# Nanobody variants against flagellar basal-body rod protein FlgC

Target, FlgC from Alphaproteobacteria: MAGNLSVSADIAVSGMKAQSERLRIISENMANADSIGIRPGEDPYRRQVVTFKDYIDKETGAKMVKVDKVVPDESQFPLKYDPNHPAANAEGYVAMPNVNPLIEMMDLKEAQRSYDANLSMMQTARDMNSKVLDLLK

Starting nanobody, numbered sequentially along the chain: QVQLVESGGGLVQPGGSLRLSCAASRSITSFNIVGWYRQAPGKERESVASHFGDYETHYADSVKGRFTISRDNAKNTVYLQMNSLKPEDTAVYYCTTFDIWGGELSWGQGTQVTVSS

This is the structural model for those sequences.
């Protein structure tokens, strides 16, 4: 039977993995913030968003979290007038990625806090388990 | 800002292997997402592989099983081992790092990989 400290560490690891995926998606949004199409009227990079869901871990029976989906952000692309750009539409507008650096930074800070909180919980649970084992000697 | 310099590109026959290296000018920590992107002429830039912490390694479906990303923090170097290369892997490969604390994304200048007979 898994102890409470072991289950707490496993739950924290699941949260770390979920937030790591979120951090990866944020980094991809930032890497593609200027990824514009190369043909007339072609859509640019579209911001990606992570959703989460709970699942029951088979070995421990504990409720854990994982990434559910990575889905496109359906918000409209900002338009920039640039009729000489290869991706300009018939009216001379280029669709720009719907990646707002301020929003990405806010999401980044939230993901950082959650990742670090889970990391702390995992380390604490493992440290306490180690100290309990030492005391039983 | 981190400066990144890629090396190890070149011409290779289909089925061959290459190992790309990316030297970073500053320490790469466990809080950096390291990655490789590629761009072929006339194509969109695409993520190839990324690595973060002890838990997360991600590969594009087109390279899964053939490419391996790794890093050596002591040498401030990121690697991409590329096996079973195909002509469609021909591209300029870019190394990236993303510092999650500062939100800073850095790119290398790229190294050309050409897979042809």
């Amino acid at each position: 039977m898994a102890g409470n400290l072991s289950v707490s560490a496993d739950i924290a690891v699941s949260g770390m993995k979920a937030q790591s995926e979120r951090l990866r998606i944020i980094s991809e949004n930032m890497a593609n913030a200027d990824s514009i199409g190369i043909r007339p009227g072609e859509d640019p990079y579209r911001r990606q968003v992570v959703t989460f869901k709970d699942y029951i871990d088979k070995e421990t029976g504990a409720k854990m979290v994982k990434v559910d989906k990575v889905v496109p952000d359906e918000s409209q692309f900002p338009l920039k007038y640039d009729p000489n750009h290869p991706a300009a539409n018939a009216e001379g507008y280029v669709a720009m990625p719907n990646v707002n650096p301020l929003i990405e930074m806010m999401d980044l800070k939230e993901a950082q806090r959650s990742y670090d909180a889970n990391l702390s919980m995992m380390q604490t649970a493992r440290d306490m388990n180690s100290k309990v084992l030492d005391l039983l000697k | 800002q981190v400066q990144l310099v890629e090396s190890g590109g070149g011409l290779v026959q289909p089925g061959g292997s290459l190992r790309l290296s990316c030297a970073a000018s500053r320490s790469i920590t466990s809080f950096n997402i390291v990655g490789w992107y590629r761009q072929a002429p006339g194509k969109e830039r695409e993520s190839v592989a990324s690595h973060f912490g002890d838990y997360e390694t991600h590969y594009a479906d087109s390279v899964k099983g053939r490419f391996t990303i790794s890093r050596d923090n002591a040498k401030n170097t990121v690697y991409l081992q590329m096996n079973s290369l195909k002509p469609e892997d021909t591209a300029v490969y870019y190394c990236t790092t993303f510092d999650i604390w500062g939100g800073e994304l850095s790119w290398g200048q790229g190294t050309q990989v050409t897979v042809s007979s």

All structures and binding outcomes here were computed, and none was measured.

## 1. S50L

Ser50, in the nanobody's CDR2, only grazed the target's Arg24. With S50L, the predicted complex seemed far more loosely bound than the starting one. The variant had no reliable pose, so no new contacts could be read. Leucine is much bulkier than serine and may not have fitted beside the arginine. The starting sequence remained the working design.

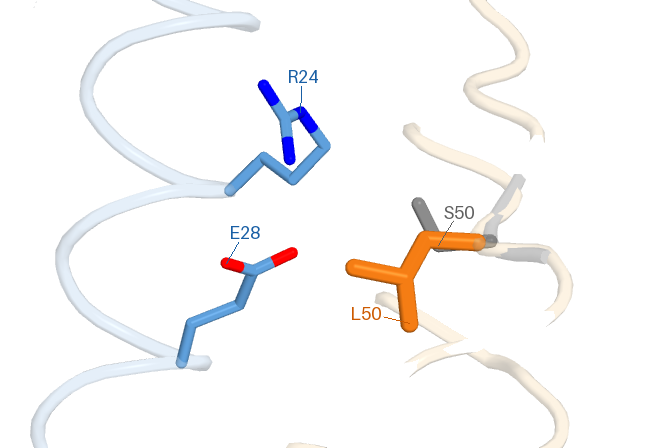
S50L laid onto the earlier pose near target Arg24 and Glu28, with the old side chain gray, the new one orange and target residues blue. Here and below, any dashes link polar atoms that lie close in one sampled model; some don't hold up in repeat predictions, and the text doesn't count them.

## 2. I33L

Ile33, in CDR1, packed against the target's Leu23. The I33L variant's predicted affinity was far lower than the working design's, and its position on the target was uncertain. Leucine has the same size and much the same hydrophobicity as isoleucine but branches one carbon farther out, so I suspect that shape mattered here. The edit was dropped.

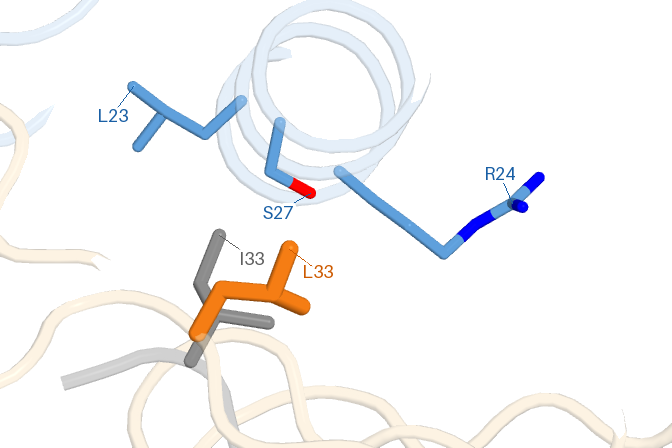
I33L laid onto the earlier pose, with target Leu23, Arg24 and Ser27.

## 3. F98I

Phe98, in CDR3, lay against Ser27, Met30 and Leu108 of the target. The F98I variant was predicted to bind less tightly than the working design. Of those partners, Ile98 reached only Met30, and the backbone of binder Ile100 lost its hydrogen bond to target Gln112. Binder Ile33, Ser50 and Glu56 gained packing on target Ser27, Arg24 and Glu21, respectively, but that did not compensate. The shorter side chain probably could not span the patch that the ring had covered, and Phe98 stayed.

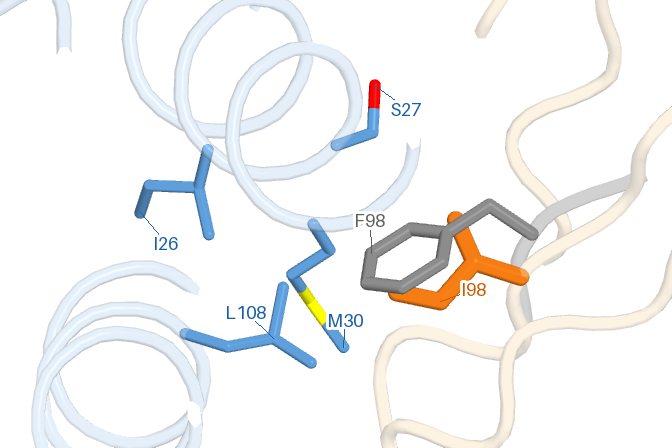
F98I beside target Ile26, Ser27, Met30 and Leu108.

## 4. F31R

Phe31, in CDR1, made only glancing contact with the target's Tyr115 and Leu119. With F31R, the modelled complex seemed far more tightly bound. Arg31 formed a salt bridge with target Asp116, and binder Glu56 gained packing on target Arg24, although the Ile100 backbone hydrogen bond to target Gln112 was lost. The likely explanation is that an underused ring gave way to a long, positive side chain able to reach a nearby carboxylate. This variant became the working design.

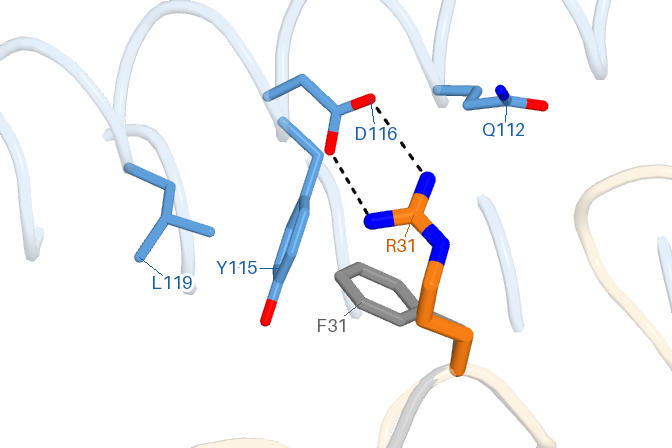
F31R with target Gln112, Tyr115, Asp116 and Leu119.

## 5. Y55E + I100L

Tyr55, in CDR2, rested on the target's Val13, Met16 and Lys17, while Ile100, in CDR3, packed on its Leu23. The predicted affinity of Y55E + I100L was lower than that of the working design. Leu100 still touched Leu23, but Glu55 found no stable partner. Next door, binder Glu56 lost its packing and salt bridge with target Arg24, while also moving clear of the like-charged Glu21. A carboxylate may have been a poor match for the largely nonpolar surface under position 55, though the leucine could also have contributed. Neither edit was kept.

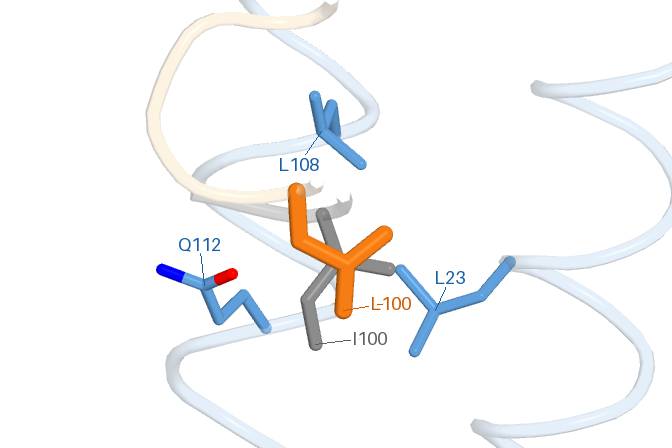
The I100L edit with target Leu23, Leu108 and Gln112.

## 6. G102P + L105P

Both edits fell in CDR3, where Gly102 brushed the target's Met105 and Leu105 packed on its Ala31. The double variant was predicted to bind far less tightly than the working design, and it could not be placed with confidence. Proline restricts the backbone and removes an amide hydrogen, so either substitution could have distorted the loop that presents binder Phe98 and Ile100. Both were discarded.

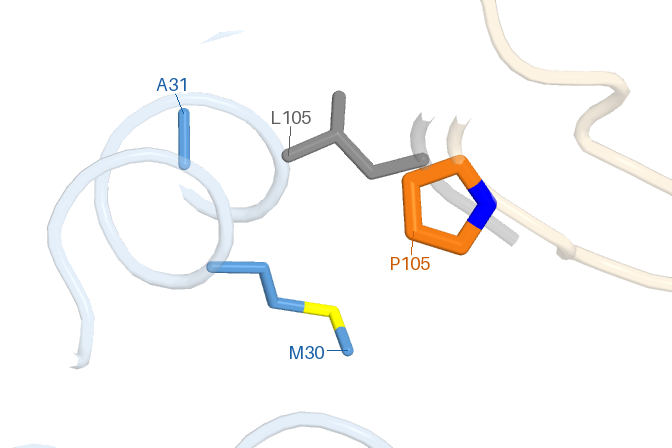
L105P laid onto the earlier pose, next to target Met30 and Ala31.

## 7. E56D + W101T

Glu56, in CDR2, packed on the target's Ser20, Glu21 and Arg24; it formed a salt bridge with the arginine but sat close to the negative charge of Glu21. Trp101, in CDR3, leaned on target Gln112. With E56D + W101T, the computed complex seemed more tightly bound.

Asp56 retained the Ser20 contact and the Arg24 salt bridge, and no longer crowded Glu21. Thr101 barely reached target Lys109 and Gln112. Shortening the acid plausibly kept the attraction while easing the repulsion, but the edits arrived together, so I cannot assign the gain to either. The tryptophan was at least dispensable in this combination. Both edits joined F31R in the working design.

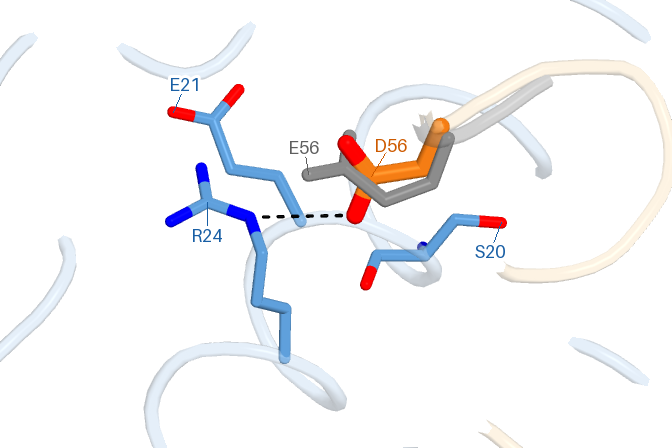
E56D with target Ser20, Glu21 and Arg24.

## 8. I33K

Ile33 still packed on the target's Leu23. The I33K variant's expected affinity was far lower than the working design's, and no dependable pose emerged. Lysine would put a positive charge against a leucine and near target Arg24. Charge need not be the whole explanation, since neutral leucine had also fared badly; taken together, the results suggested a need for isoleucine's compact, branched shape. Ile33 was retained.

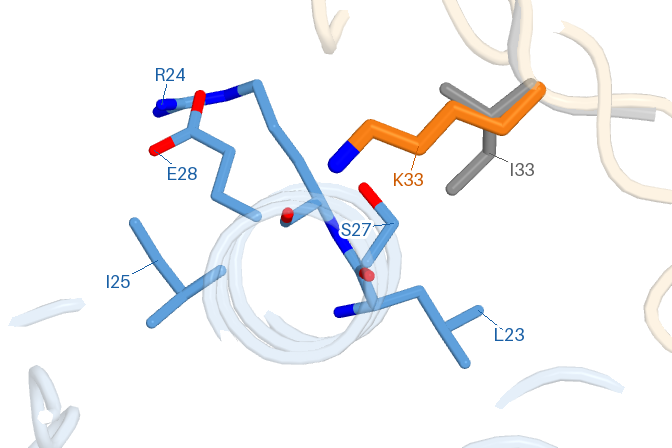
I33K laid onto the earlier pose, among target Leu23, Arg24, Ile25, Ser27 and Glu28.

## 9. F52V

The ring of Phe52, in CDR2, contacted the target's Ser20, Leu23 and Tyr115. The F52V variant was predicted to bind less tightly than the working design. Val52 touched Ser20 and Arg24 but no longer reached Leu23 or Tyr115.

The surroundings adjusted as well. Binder Tyr55 lost target Val13 and Lys17, and binder Asp56 lost its salt bridge. Binder Arg31 and Ser50 gained packing on target Gln112 and Arg24, respectively, and binder Ser47 made a hydrogen bond to target Glu28. As at position 98, scattered new contacts apparently could not replace a ring spanning a hydrophobic patch. The edit was not carried forward.

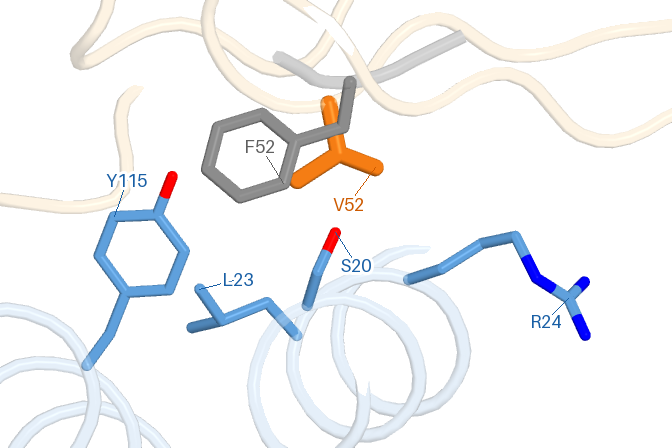
F52V with target Ser20, Leu23, Arg24 and Tyr115.

## 10. R31F + H58N

Arg31 held the salt bridge to the target's Asp116, and His58, in CDR2, packed on its Arg24. With R31F + H58N, the predicted complex seemed far more loosely bound. Asn58 still lay against Arg24, whereas the restored Phe31 hardly touched Asp116. Because F31R alone had brought a large predicted gain, its reversal probably explained much of this loss, though a cost from H58N could not be excluded. The working design was unchanged.

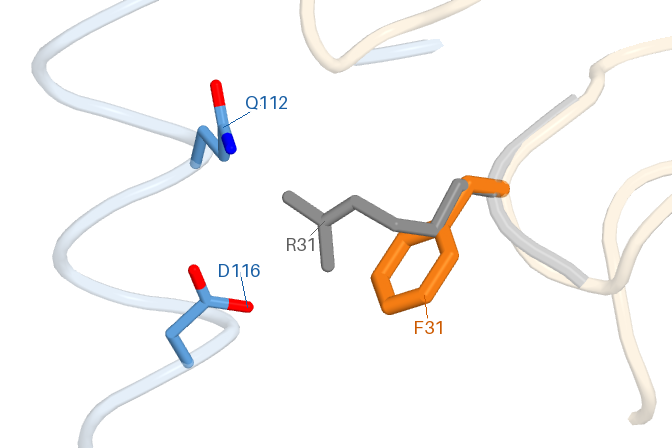
R31F beside target Gln112 and Asp116.

## 11. L105Q

Leu105 of CDR3 shared the target's Ala31 with the nanobody's framework residues Tyr37 and Trp107. The L105Q variant's modelled affinity was lower than the working design's. Gln105 still packed on Ala31, but Tyr37 lost that contact, and framework Arg45 lost its salt bridge to target Asp34. A polar amide may have loosened the nonpolar cluster around the alanine's methyl group. Leucine stayed.

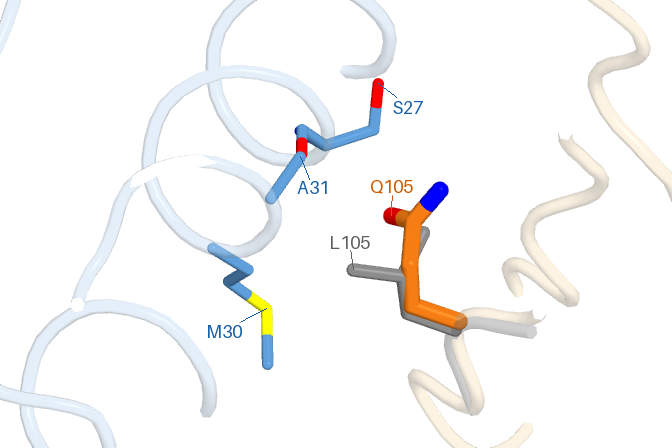
L105Q with target Ser27, Met30 and Ala31.

## 12. S50N + D56N

In CDR2, Ser50 lightly touched the target's Arg24, while Asp56 formed a salt bridge with that arginine and packed on target Ser20. The S50N + D56N variant was predicted to bind far less tightly than the working design, and it adopted a different pose. Asn50 now hydrogen-bonded to target Asp116, while Asn56 packed on target Leu108 and hydrogen-bonded to Gln112.

These new bonds belonged to a less favorable arrangement, so they were no sign of progress. Enlarging position 50, as S50L had also done, or neutralizing position 56 could have unsettled the original fit around Arg24. Both edits were dropped.

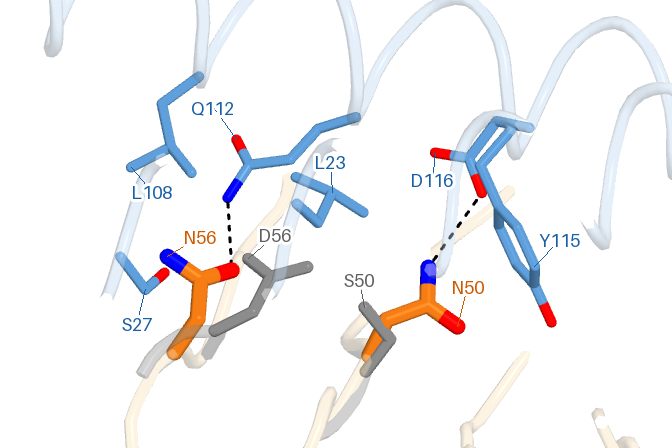
S50N + D56N with the old binder laid onto the new pose, showing target Leu23, Ser27, Leu108, Gln112, Tyr115 and Asp116.

## 13. Y55M

Tyr55 covered the target's Val13, Met16 and Lys17. With Y55M, the computed complex seemed about as tightly bound as before. Met55 only skimmed Lys17, and the salt bridges from binder Arg45 to target Asp34 and from binder Asp56 to target Arg24 disappeared. The contacts do not explain why this cost so little, but the result cautions against treating the tyrosine or those bridges as essential. With no clear gain, the working design kept Tyr55.

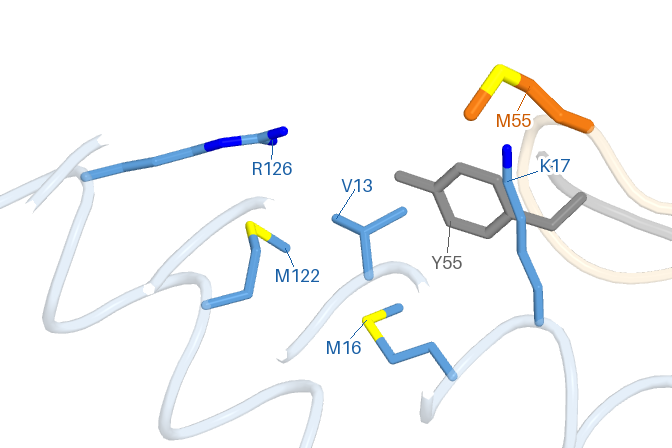
Y55M near target Val13, Met16, Lys17, Met122 and Arg126.

## 14. F98W + L105I

In CDR3, Phe98 packed on the target's Ser27, Met30 and Leu108, and Leu105 on its Ala31. The predicted affinity of F98W + L105I was far lower than the working design's. Trp98 kept the phenylalanine's partners and added target Ile26, while Ile105 shifted from Ala31 to Met30. Framework Glu44 also moved clear of the like-charged target Glu42.

Much of that looks favorable, so the contacts account poorly for the size of the loss. The larger ring may have crowded the site, or the loss of packing on Ala31 may have mattered. Neither edit was retained.

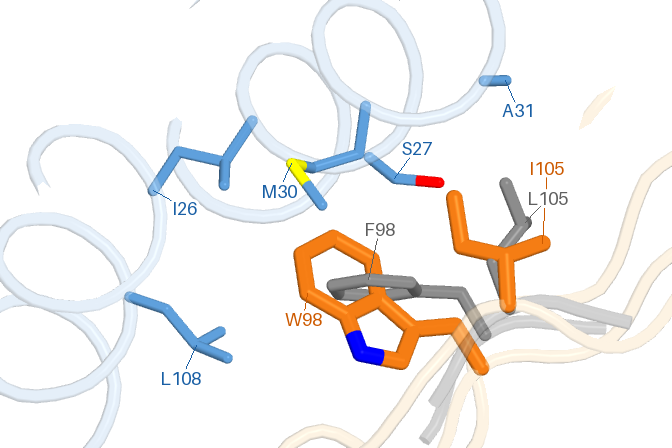
F98W + L105I with target Ile26, Ser27, Met30, Ala31 and Leu108.

## 15. R31D + Y55I

Arg31 paired with the target's Asp116, and Tyr55 lay on its Val13, Met16 and Lys17. The R31D + Y55I variant was predicted to bind less tightly than the working design. Asp31 had no lasting target contact, while Ile55 kept Met16 and Lys17 but lost Val13. Binder Ser47 gained a hydrogen bond to target Glu28, and binder Glu44 no longer sat close to target Glu42.

Given the tolerance for methionine at position 55, I would suspect the charge reversal first, since a short acid cannot replace arginine opposite Asp116. The pair did not separate the effects, however, and both edits were set aside.

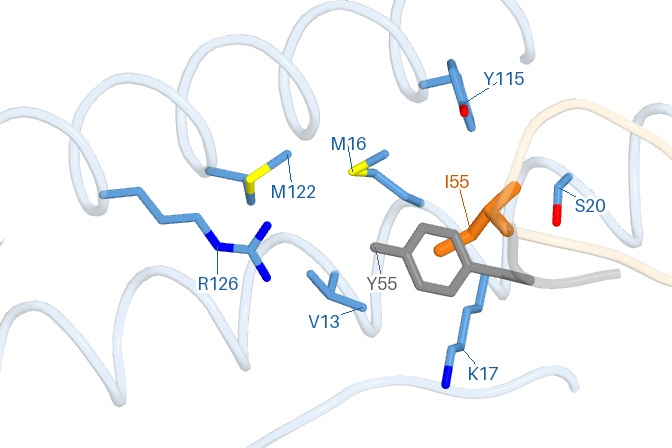
The Y55I edit with target Val13, Met16, Lys17, Ser20 and Tyr115.

## 16. Y55F + F98G

Tyr55 contacted the target's Val13, Met16 and Lys17, and Phe98 its Ser27, Met30 and Leu108. With Y55F + F98G, the predicted complex seemed far more loosely bound, and no convincing pose was found. Y55F removed only a hydroxyl, whereas F98G removed a whole side chain and freed the backbone. The glycine was the likelier cause, consistent with the earlier cost of F98I, although neither edit was tested alone. The working design stood.

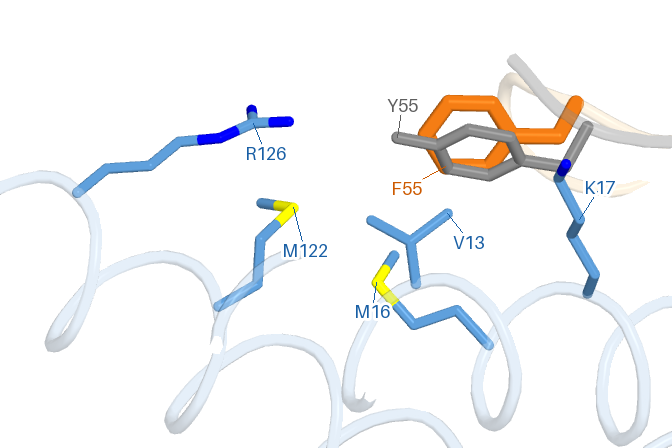
Y55F laid onto the earlier pose, near target Val13, Met16, Lys17, Met122 and Arg126.

## The final design

The best design overall carried F31R + E56D + W101T. It had a confidently modelled interface and was predicted to bind far more tightly than the starting nanobody.

Final sequence: QVQLVESGGGLVQPGGSLRLSCAASRSITSRNIVGWYRQAPGKERESVASHFGDYDTHYADSVKGRFTISRDNAKNTVYLQMNSLKPEDTAVYYCTTFDITGGELSWGQGTQVTVSS

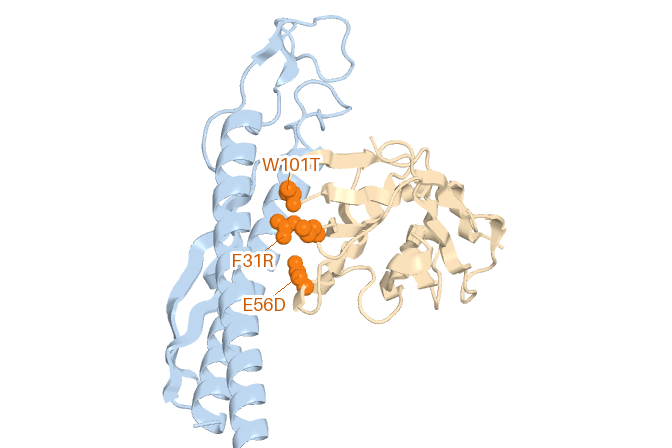
The whole final complex, with FlgC pale blue, the nanobody pale orange and the side chains changed by F31R + E56D + W101T as orange spheres.

## What FlgC wants from a binder

The predictions favor a closely fitted hydrophobic core on this mostly helical surface. Binder Ile33, Phe52 and Ile100 gather on target Leu23, with Phe52 also reaching Tyr115, while binder Phe98 spans target Ser27, Met30 and Leu108. Isoleucine is preferred at 33 and phenylalanine at 52 and 98. Leucine suits position 105, where it joins framework Tyr37 and Trp107 around target Ala31.

Around that core, the predictions favor complementary charge. The clearest case is arginine at binder position 31, opposite target Asp116. Aspartate at 56 pairs with target Arg24 while avoiding Glu21, though its predicted benefit was seen only together with threonine at 101. Position 55 accepts tyrosine or methionine, and position 50 appears best kept small.

The changes to avoid, by these predictions, are shrinking the core rings, reshaping or charging position 33, and making position 105 polar. Prolines in CDR3, tryptophan at 98 and acids at 31 or 55 also look unpromising, although each was tried only as part of a pair.